Biochemist: The target is a ferroxidase from Neoptera, possibly just one domain of it: MKYRLELLRDQLFVASLSRKLSICTGPLYVPAEGIEPVVFEKICSETLESLFEYFEELIDQSPQLKGADITFSDGVLTVALGSNYGTYVINRQTPNKQIWLSSPISGPKRYDLELKNGGYWVYKHDGVSLHNLLQNEISKIVDNVDFKSCAHSVV

The starting design is a 65-residue minibinder: QRRRIRRIRATVRAILRNIYRFLPSGDDEYDEWLAFAVEIAVKLLRATNTITRRSRRLLLALLRQ

In silico complex, binder last:
């Protein structure tokens, strides 16, 4: 394996400079037509808070998840389901106006906010929503899972 | 205090494990996801009021492993 962590430090410095100069980088850079930051933050906070509460409920009700640990801090939701099932990390990524997911089953994914129907989160490569992905994956671990009950889950 | 640091390290290691498992070396997204792991560590350390310049350097050194 290469020393990717050394490159990571350098990439963070470059990304910081590029973020400050983003409108001037490259011959043709057009900023993404923006969802208003206030709208993104409201919908994202509602989404992560709702997921946090629902995962707490699932863990409390599911004996096979005894010993699981969940934390939500600074826009980072960490759902540690144990060595048998792995750890989900779901993060607010404000510069991109996205939610970023690290799934132990399907790997990393980035979700864009779709404003239709009050807002929901979609993975543009396959059109599957964040909540549908979680429904499919968590249903393999826990019975009677219904992520449609969470905020901003509508497809 | 020590429990908070253990949780942060576990979160970062979980992200790194998924990057190494699902993104082959040389993938265009690989470096961006490594930056994500470091950004998460920084966010969580700042939220606990434990981050300093030295703590930040120590964290980056730990992520080198």
């Amino acid at each position: 394996m290469k020393y990717r962590l050394e490159l990571l430090r350098d990439q963070l410095f470059v990304a910081s400079l590029s973020r400050k100069l983003s409108i001037c980088t490259g011959p043709l850079y057009v900023p993404a037509e923006g969802i208003e930051p206030v709208v993104f933050e409201k919908i994202c906070s509602e989404t992560l808070e709702s997921l946090f509460e629902y995962f707490e409920e699932l863990i409390d009700q599911s004996p096979q998840l005894k010993g699981a640990d969940i934390t939500f801090s600074d826009g980072v939701l960490t759902v540690a389901l144990g060595s048998n099932y792995g750890t989900y990390v779901i993060n607010r990524q404000t510069p991109n106006k996205q939610i970023w997911l690290s799934s132990p089953i399907s790997g990393p994914k980035r979700y864009d906010l779709e404003l239709k129907n009050g807002g929901y989160w979609v993975y543009k490569h396959d059109g599957v929503s964040l909540h549908n992905l979680l429904q499919n994956e968590i249903s393999k671990i826990v019975d009677n899972v219904d992520f449609k009950s969470c905020a901003h889950s509508v497809v | 205090q020590r429990r908070r640091i253990r949780r942060i390290r576990a979160t970062v290691r979980a992200i790194l494990r998924n990057i190494y498992r699902f993104l082959p070396s040389g993938d265009d997204e690989y470096d961006e996801w490594l930056a994500f792991a470091v950004e998460i560590a920084v966010k969580l350390l700042r939220a606990t009021n434990t981050i300093t310049r030295r703590s930040r350097r120590l964290l980056l050194a730990l992520l080198r492993q």

Structural biologist: Every structure and outcome here comes from computational prediction, not measurement.

Biochemist: If I introduce N18V, does predicted binding go down?

Structural biologist: No, it goes up. In the binder's first helix, Asn18 hydrogen-bonds to the target's Ser102 and the backbone of Ser103. Valine gives up those bonds and, as the binder repositions, rests against target Gly107 and Pro108. A small nonpolar group probably suits that surface better. This variant becomes the incumbent, the design that further swaps build on.

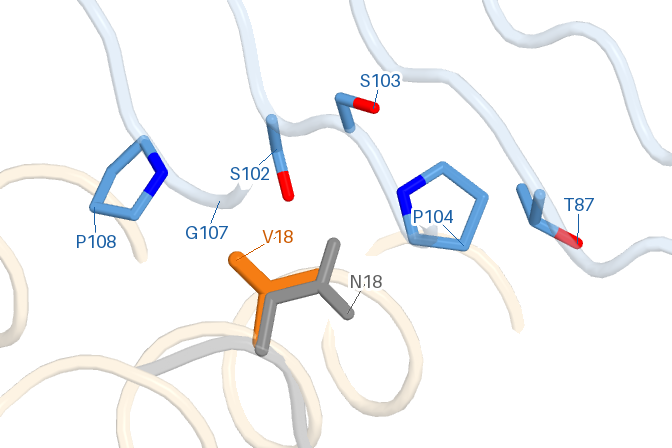
N18V near target Ser102, Ser103, Gly107 and Pro108, with the old side chain gray, the new one orange and target residues blue. Only one of the repeated predictions is pictured each time, with dashes for its possible hydrogen bonds; the text goes by what most predictions agree on, which may be fewer bonds.

Biochemist: After E29N+L44Y, does predicted binding fall?

Structural biologist: Yes, sharply, so the incumbent stays. Both positions lie in the binder's second helix. Asn29 keeps a hydrogen bond to target Arg110 where glutamate makes a salt bridge, and Tyr44 loses leucine's contact with target Ser73 and Val76. Either loss could be responsible.

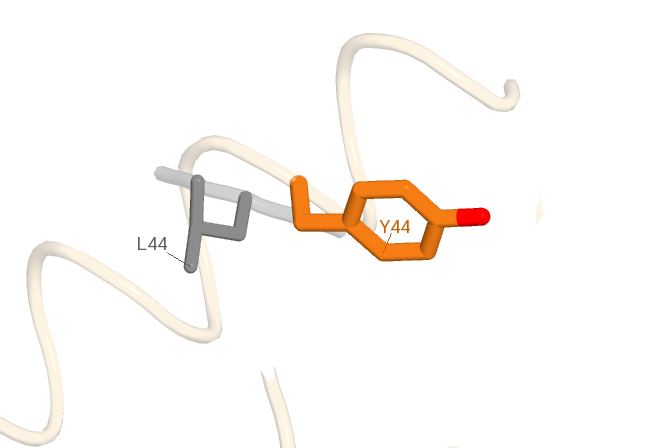
L44Y, with no target residue near enough to draw.

Biochemist: True or false: F22N+E29L changes predicted binding very little.

Structural biologist: False; it deteriorates greatly, and the binder can no longer be placed reliably. In the incumbent, Phe22 of the first helix lies along the target loop from Pro104 into Pro108. Asparagine offers far less nonpolar surface, and leucine at 29 cannot pair with target Arg110. We keep neither.

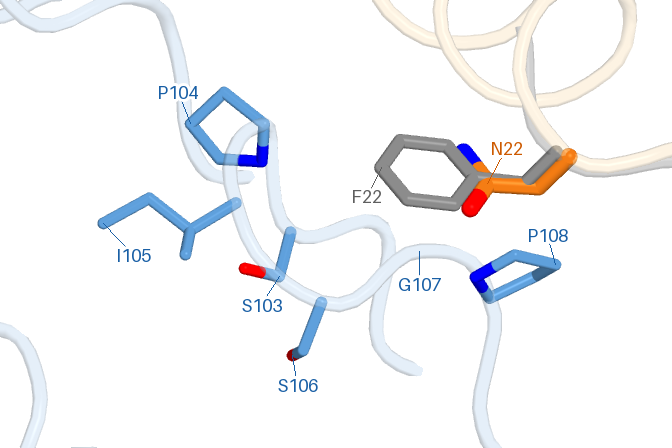
F22N beside the target stretch from Ser103 to Pro108.

Biochemist: How does L44E+R46L alter the modelled interaction?

Structural biologist: It is greatly diminished, with no dependable bound arrangement, and the pair is dropped. Binder Arg46 has no consistent target contact, whereas Leu44 touches target Ser73 and Val76. A charge against that valine is a plausible cause, though the swaps aren't separated.

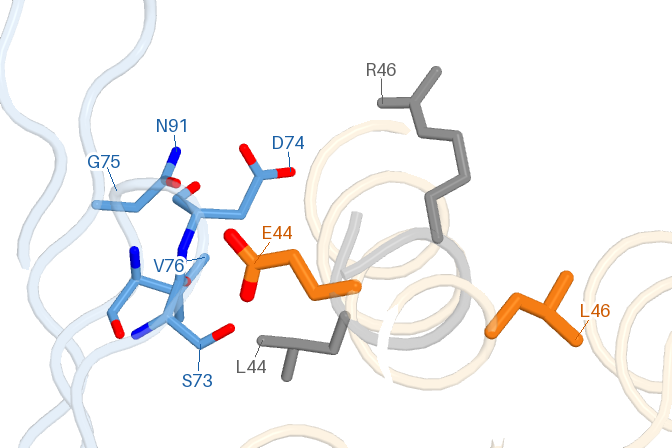
L44E+R46L near target Ser73, Asp74 and Val76.

Biochemist: Would A14F+F22Q count as affinity-maturing?

Structural biologist: No, predicted affinity erodes badly, and the binder's placement becomes uncertain. Ala14, in its first helix, sits against target Thr87, where a phenyl ring may not fit. Glutamine also removes the aromatic ring lying along the target's Pro104 loop. The incumbent stands.

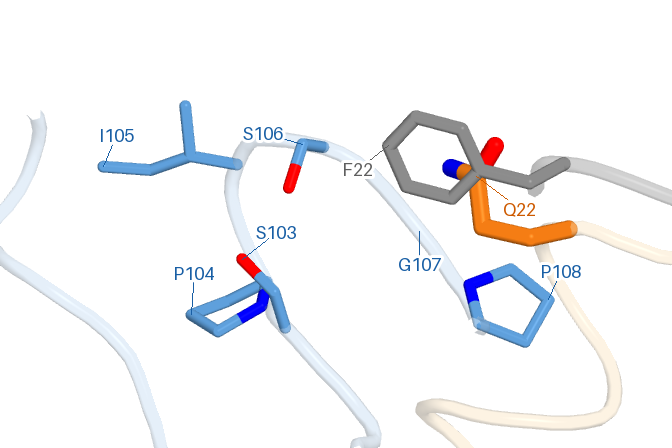
F22Q beside target Pro104, Ile105, Ser106, Gly107 and Pro108.

Biochemist: If I introduce T11A+E32R, does predicted binding go down?

Structural biologist: Yes, steeply, so both are discarded. Binder Thr11 hydrogen-bonds to target Thr78 and nestles against it and Val89; alanine only grazes them. In the second helix, Arg32 replaces a salt bridge to target Arg110 with a like charge. The binder moves, picking up target Cys24, Leu28 and Tyr29, while its Phe22 leaves Pro104 and Ile105. The new contacts apparently don't compensate.

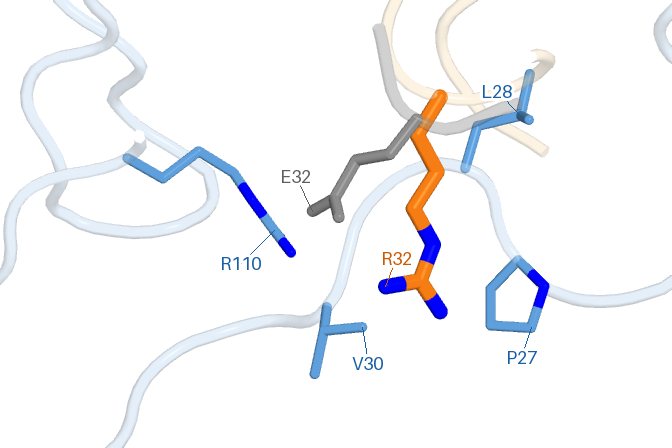
E32R near target Pro27, Leu28, Val30 and Arg110.

Biochemist: After E39Y+R46K, does predicted binding fall?

Structural biologist: No, it stays about level, and the incumbent is retained. In the second helix, Glu39 hydrogen-bonds to target Gln93, whereas tyrosine leans against Gln93 and Leu21. Lys46, like the arginine, stays clear of the target. Elsewhere the binder gains contacts with target Asp74 and Phe13, while its Trp33 loses Leu101. Gains and losses may cancel.

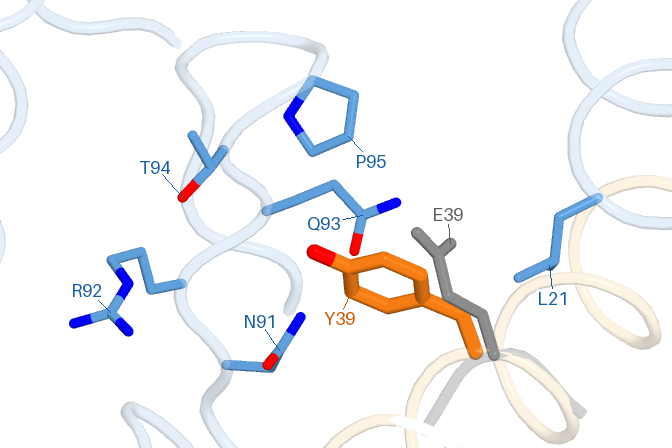
E39Y near target Leu21, Asn91 and Gln93.

Biochemist: True or false: R21W changes predicted binding very little.

Structural biologist: False; it weakens, so arginine stays. From the first helix, Arg21 hydrogen-bonds to the backbone of target Pro104. Tryptophan finds no lasting contact, and the binder shifts. A long, flexible donor seems better able to reach that carbonyl than a rigid ring.

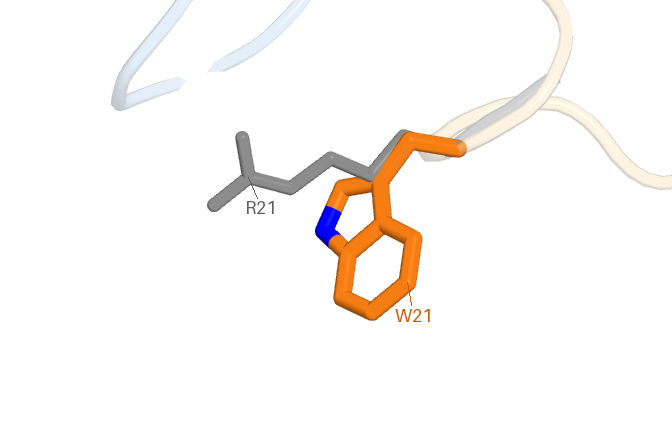
R21W, with no target residue near enough to draw.

Biochemist: How does L23H+E39D alter the modelled interaction?

Structural biologist: It is diminished, and neither swap is kept. In the loop after the binder's first helix, histidine still meets target Pro108, as leucine does, but is more polar. The shorter Asp39 scarcely reaches target Gln93, losing the hydrogen bond. Binder Phe22 also slips off Pro104. I can't apportion the blame.

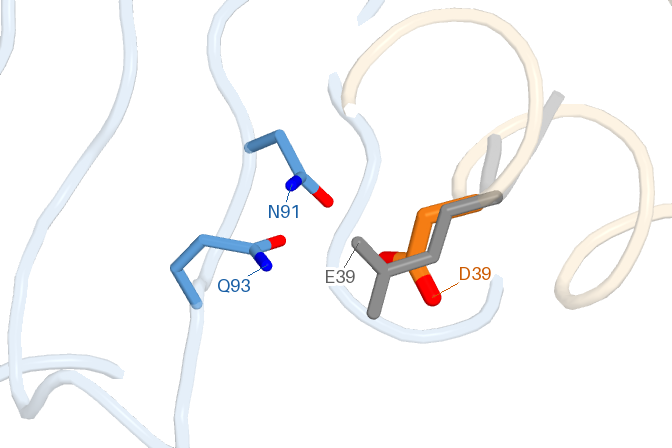
E39D near target Asn91 and Gln93.

Biochemist: Would I40F count as affinity-maturing?

Structural biologist: No, predicted affinity erodes severely, and the swap is rejected. Ile40, in the second helix, fits against target Val76 and Asn91; phenylalanine retains only Val76. Binder Thr11 also loses its packing with target Thr78, and binder Val18 and Leu23 leave Pro108. That suggests the ring is too bulky and levers the binder out of place.

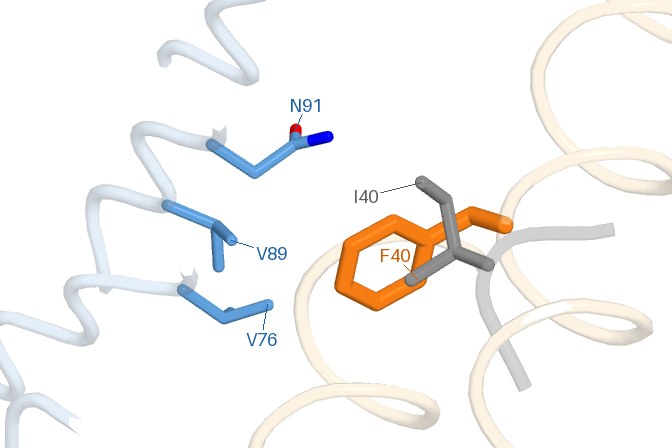
I40F near target Val76, Val89 and Asn91.

Biochemist: If I introduce A14R+F36M, does predicted binding go down?

Structural biologist: Yes, a long way, with no trustworthy complex emerging, so the incumbent holds. Arginine puts another large side chain where alanine meets target Thr87. Methionine removes the second-helix ring that lies against target Asn91 and Trp100. Crowding, lost aromatic packing or both could explain it.

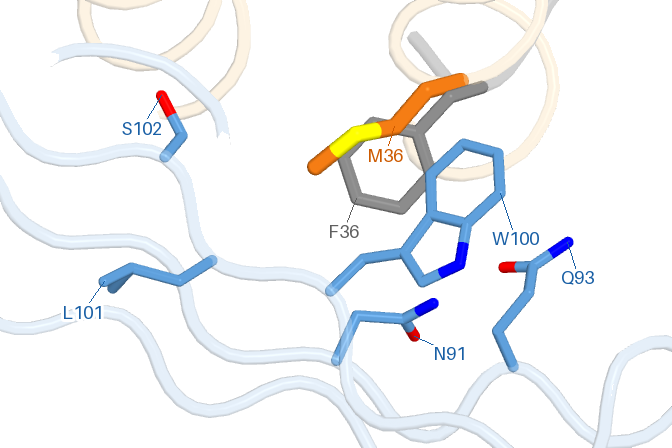
F36M near target Asn91, Trp100, Leu101 and Ser102.

Biochemist: After V18P+F36W, does predicted binding fall?

Structural biologist: Yes, and the pair is set aside. Pro18 touches target Ser103 instead of Gly107 and Pro108. Trp36 keeps phenylalanine's partners, extends to target Leu101 and Ser102, and hydrogen-bonds to Asn91, while binder Lys43 loses its own bond to Asn91. Proline tends to distort helices, so it may be masking a useful tryptophan, but this variant can't establish that.

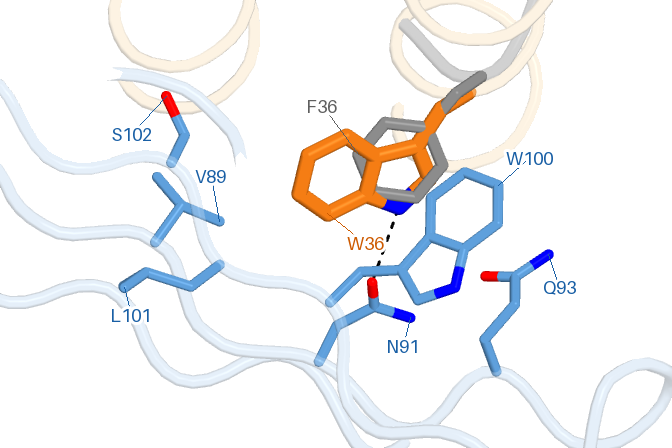
F36W near target Asn91, Trp100, Leu101 and Ser102.

Biochemist: True or false: W33Q+E39S changes predicted binding very little.

Structural biologist: False; it deteriorates greatly, and we keep neither. Trp33, in the second helix, spans target Trp100, Leu101, Pro108 and Lys109, whereas glutamine reaches only Pro108. Ser39 loses target Gln93, and binder Lys43 loses its hydrogen bonds to Asn91 and the Arg92 backbone. Removing the broad ring probably matters, though it isn't tested alone.

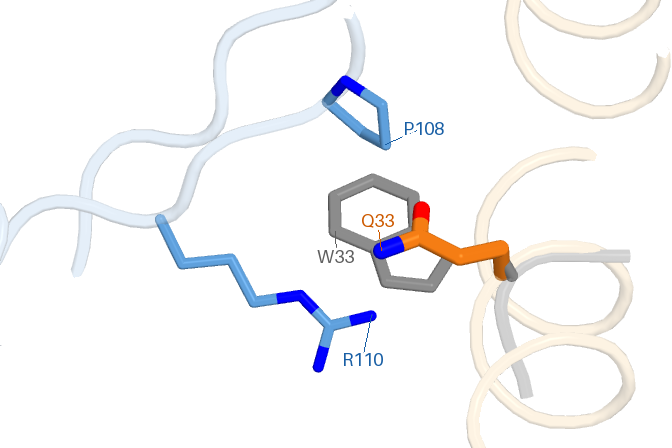
W33Q near target Pro108 and Arg110.

Biochemist: How does I40V+A41G alter the modelled interaction?

Structural biologist: It is enhanced, making this variant the incumbent. Val40 touches the same target residues as isoleucine, Val76 and Asn91, and binder position 41 has no regular target contact before or after. The binder resettles, with its Val18 losing Pro108. The contacts don't explain the gain. Smaller side chains may let the second helix sit more comfortably, but neither swap can take sole credit.

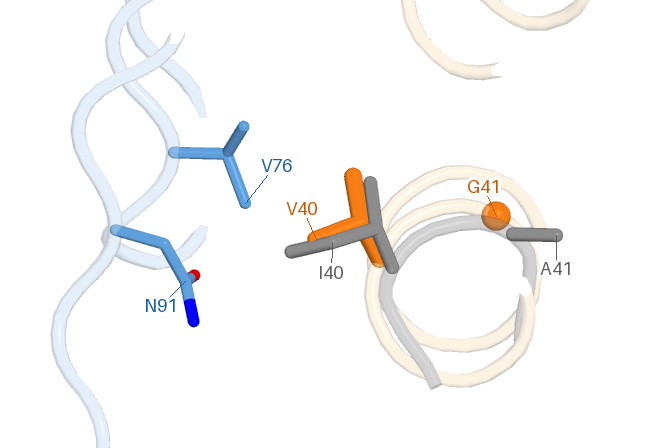
I40V+A41G near target Val76 and Asn91.

Biochemist: Would Y30A count as affinity-maturing?

Structural biologist: No, predicted affinity erodes, so tyrosine stays. Neither residue at this second-helix position consistently touches the target, yet the binder moves. Direct contacts offer no explanation; the ring may help support the binder's own shape.

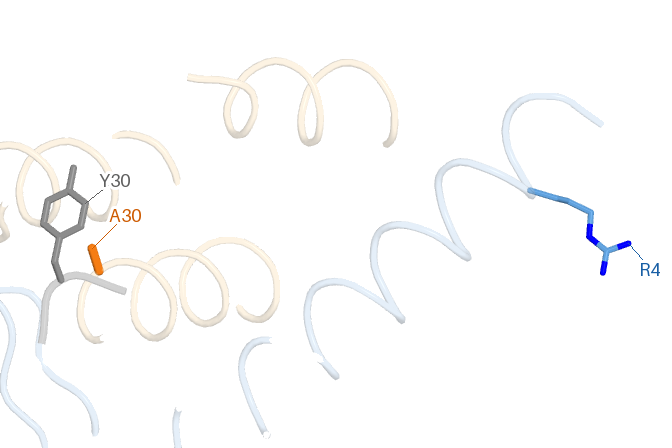
Y30A near target Arg4.

Biochemist: If I introduce F36W+K43I, does predicted binding go down?

Structural biologist: No, it goes up, and this becomes the incumbent. Trp36 again hydrogen-bonds to target Asn91 and covers Trp100, Leu101 and Ser102. Ile43, further along that helix, only brushes target Asp74 and Val76. It gives up lysine's hydrogen bonds to Asn91 and the Arg92 backbone, but also removes a positive charge near Arg92. The broader ring and reduced repulsion could both help, despite binder Phe22, Val40 and Leu44 losing target Pro108, Asn91 and Ser73, respectively.

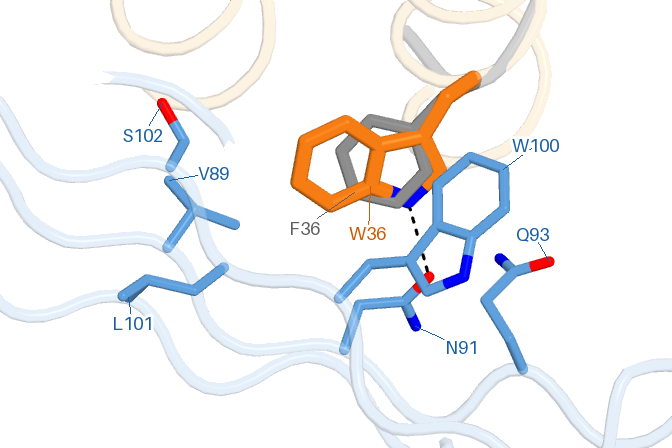
F36W near target Val89, Asn91, Trp100, Leu101 and Ser102.

Biochemist: After I19T, does predicted binding fall?

Structural biologist: Yes, so isoleucine is retained. Neither side chain at this first-helix position engages the target consistently. The binder shifts, regaining some packing, including Phe22 against target Pro108, while its Glu32 and Trp33 lose packing with target Trp100 and Arg110, respectively. The cause is unclear, though a polar threonine might loosen the binder's core.

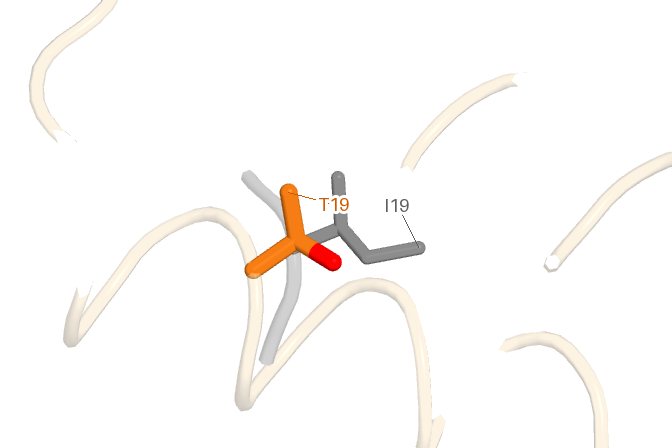
I19T, with no target residue near enough to draw.

Biochemist: True or false: T48L changes predicted binding very little.

Structural biologist: False; it deteriorates greatly, leaving no reliable placement, and the swap is dropped. Binder Thr48 has no persistent target contact, so the interface doesn't account for this. Leucine might disturb how the second helix ends.

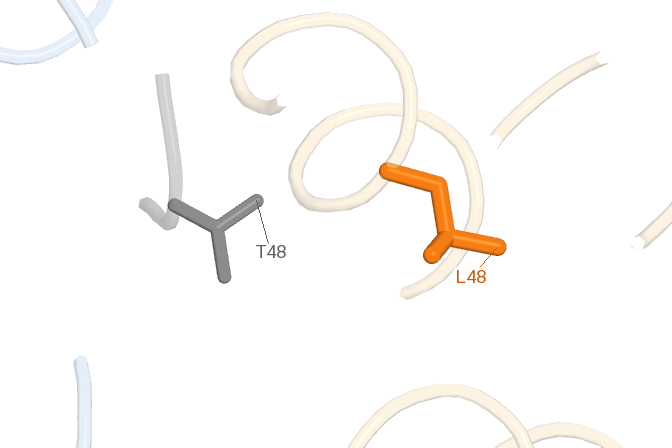
T48L, with no target residue near enough to draw.

Biochemist: Which design comes out best overall?

Structural biologist: The incumbent, carrying N18V+F36W+I40V+A41G+K43I. It is predicted to bind far better than the starting design, with a confidently modelled interface: QRRRIRRIRATVRAILRVIYRFLPSGDDEYDEWLAWAVEVGVILLRATNTITRRSRRLLLALLRQ

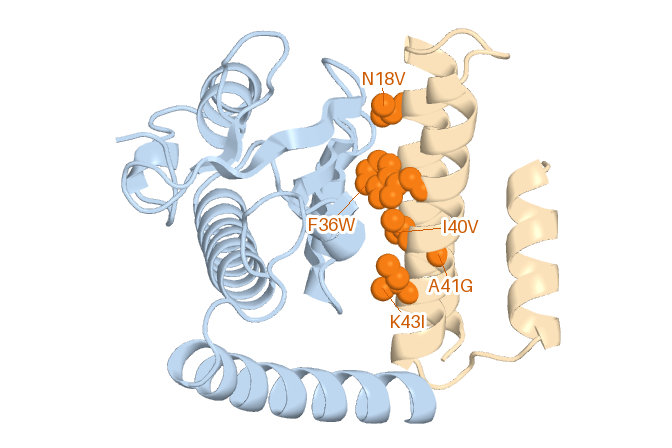
The final complex, with the target pale blue, the binder pale orange and side chains that differ from the start as orange spheres.

Biochemist: So what does this target want from a binder?

Structural biologist: The predictions favor two helices laid across its strands and the loop around Pro104. Binder aromatics appear central: Phe22 along that loop, Trp33 against target Trp100 and Pro108 through Arg110, and Trp36 bonded to Asn91, with Ile43 alongside. They favor small side chains at binder 14 and 40, facing Thr87 and Val76, with Val40 accompanied by Gly41. Nonpolar Val18, Leu23 and Leu44 meet target Gly107, Pro108 and Val76, respectively.

Among polar contacts, they favor keeping binder Glu29 and Glu32 paired with Arg110, Thr11 bonded to Thr78, and Arg21 reaching the Pro104 backbone. Position 39 seems to need enough length to reach Gln93, as glutamate or tyrosine does. Binder Arg7 pairs with target Asp69 and Ile15 rests on Val89, though neither is varied.

They disfavor bulk at binder 14 or 40, proline at 18, polar replacements for Phe22 or Trp33, glutamate or tyrosine at 44, and positive charge facing Arg110, although most of that evidence comes from paired swaps. They also favor preserving binder Ile19, Tyr30 and Thr48, where single swaps weaken predicted binding even though none of these residues consistently touches the target.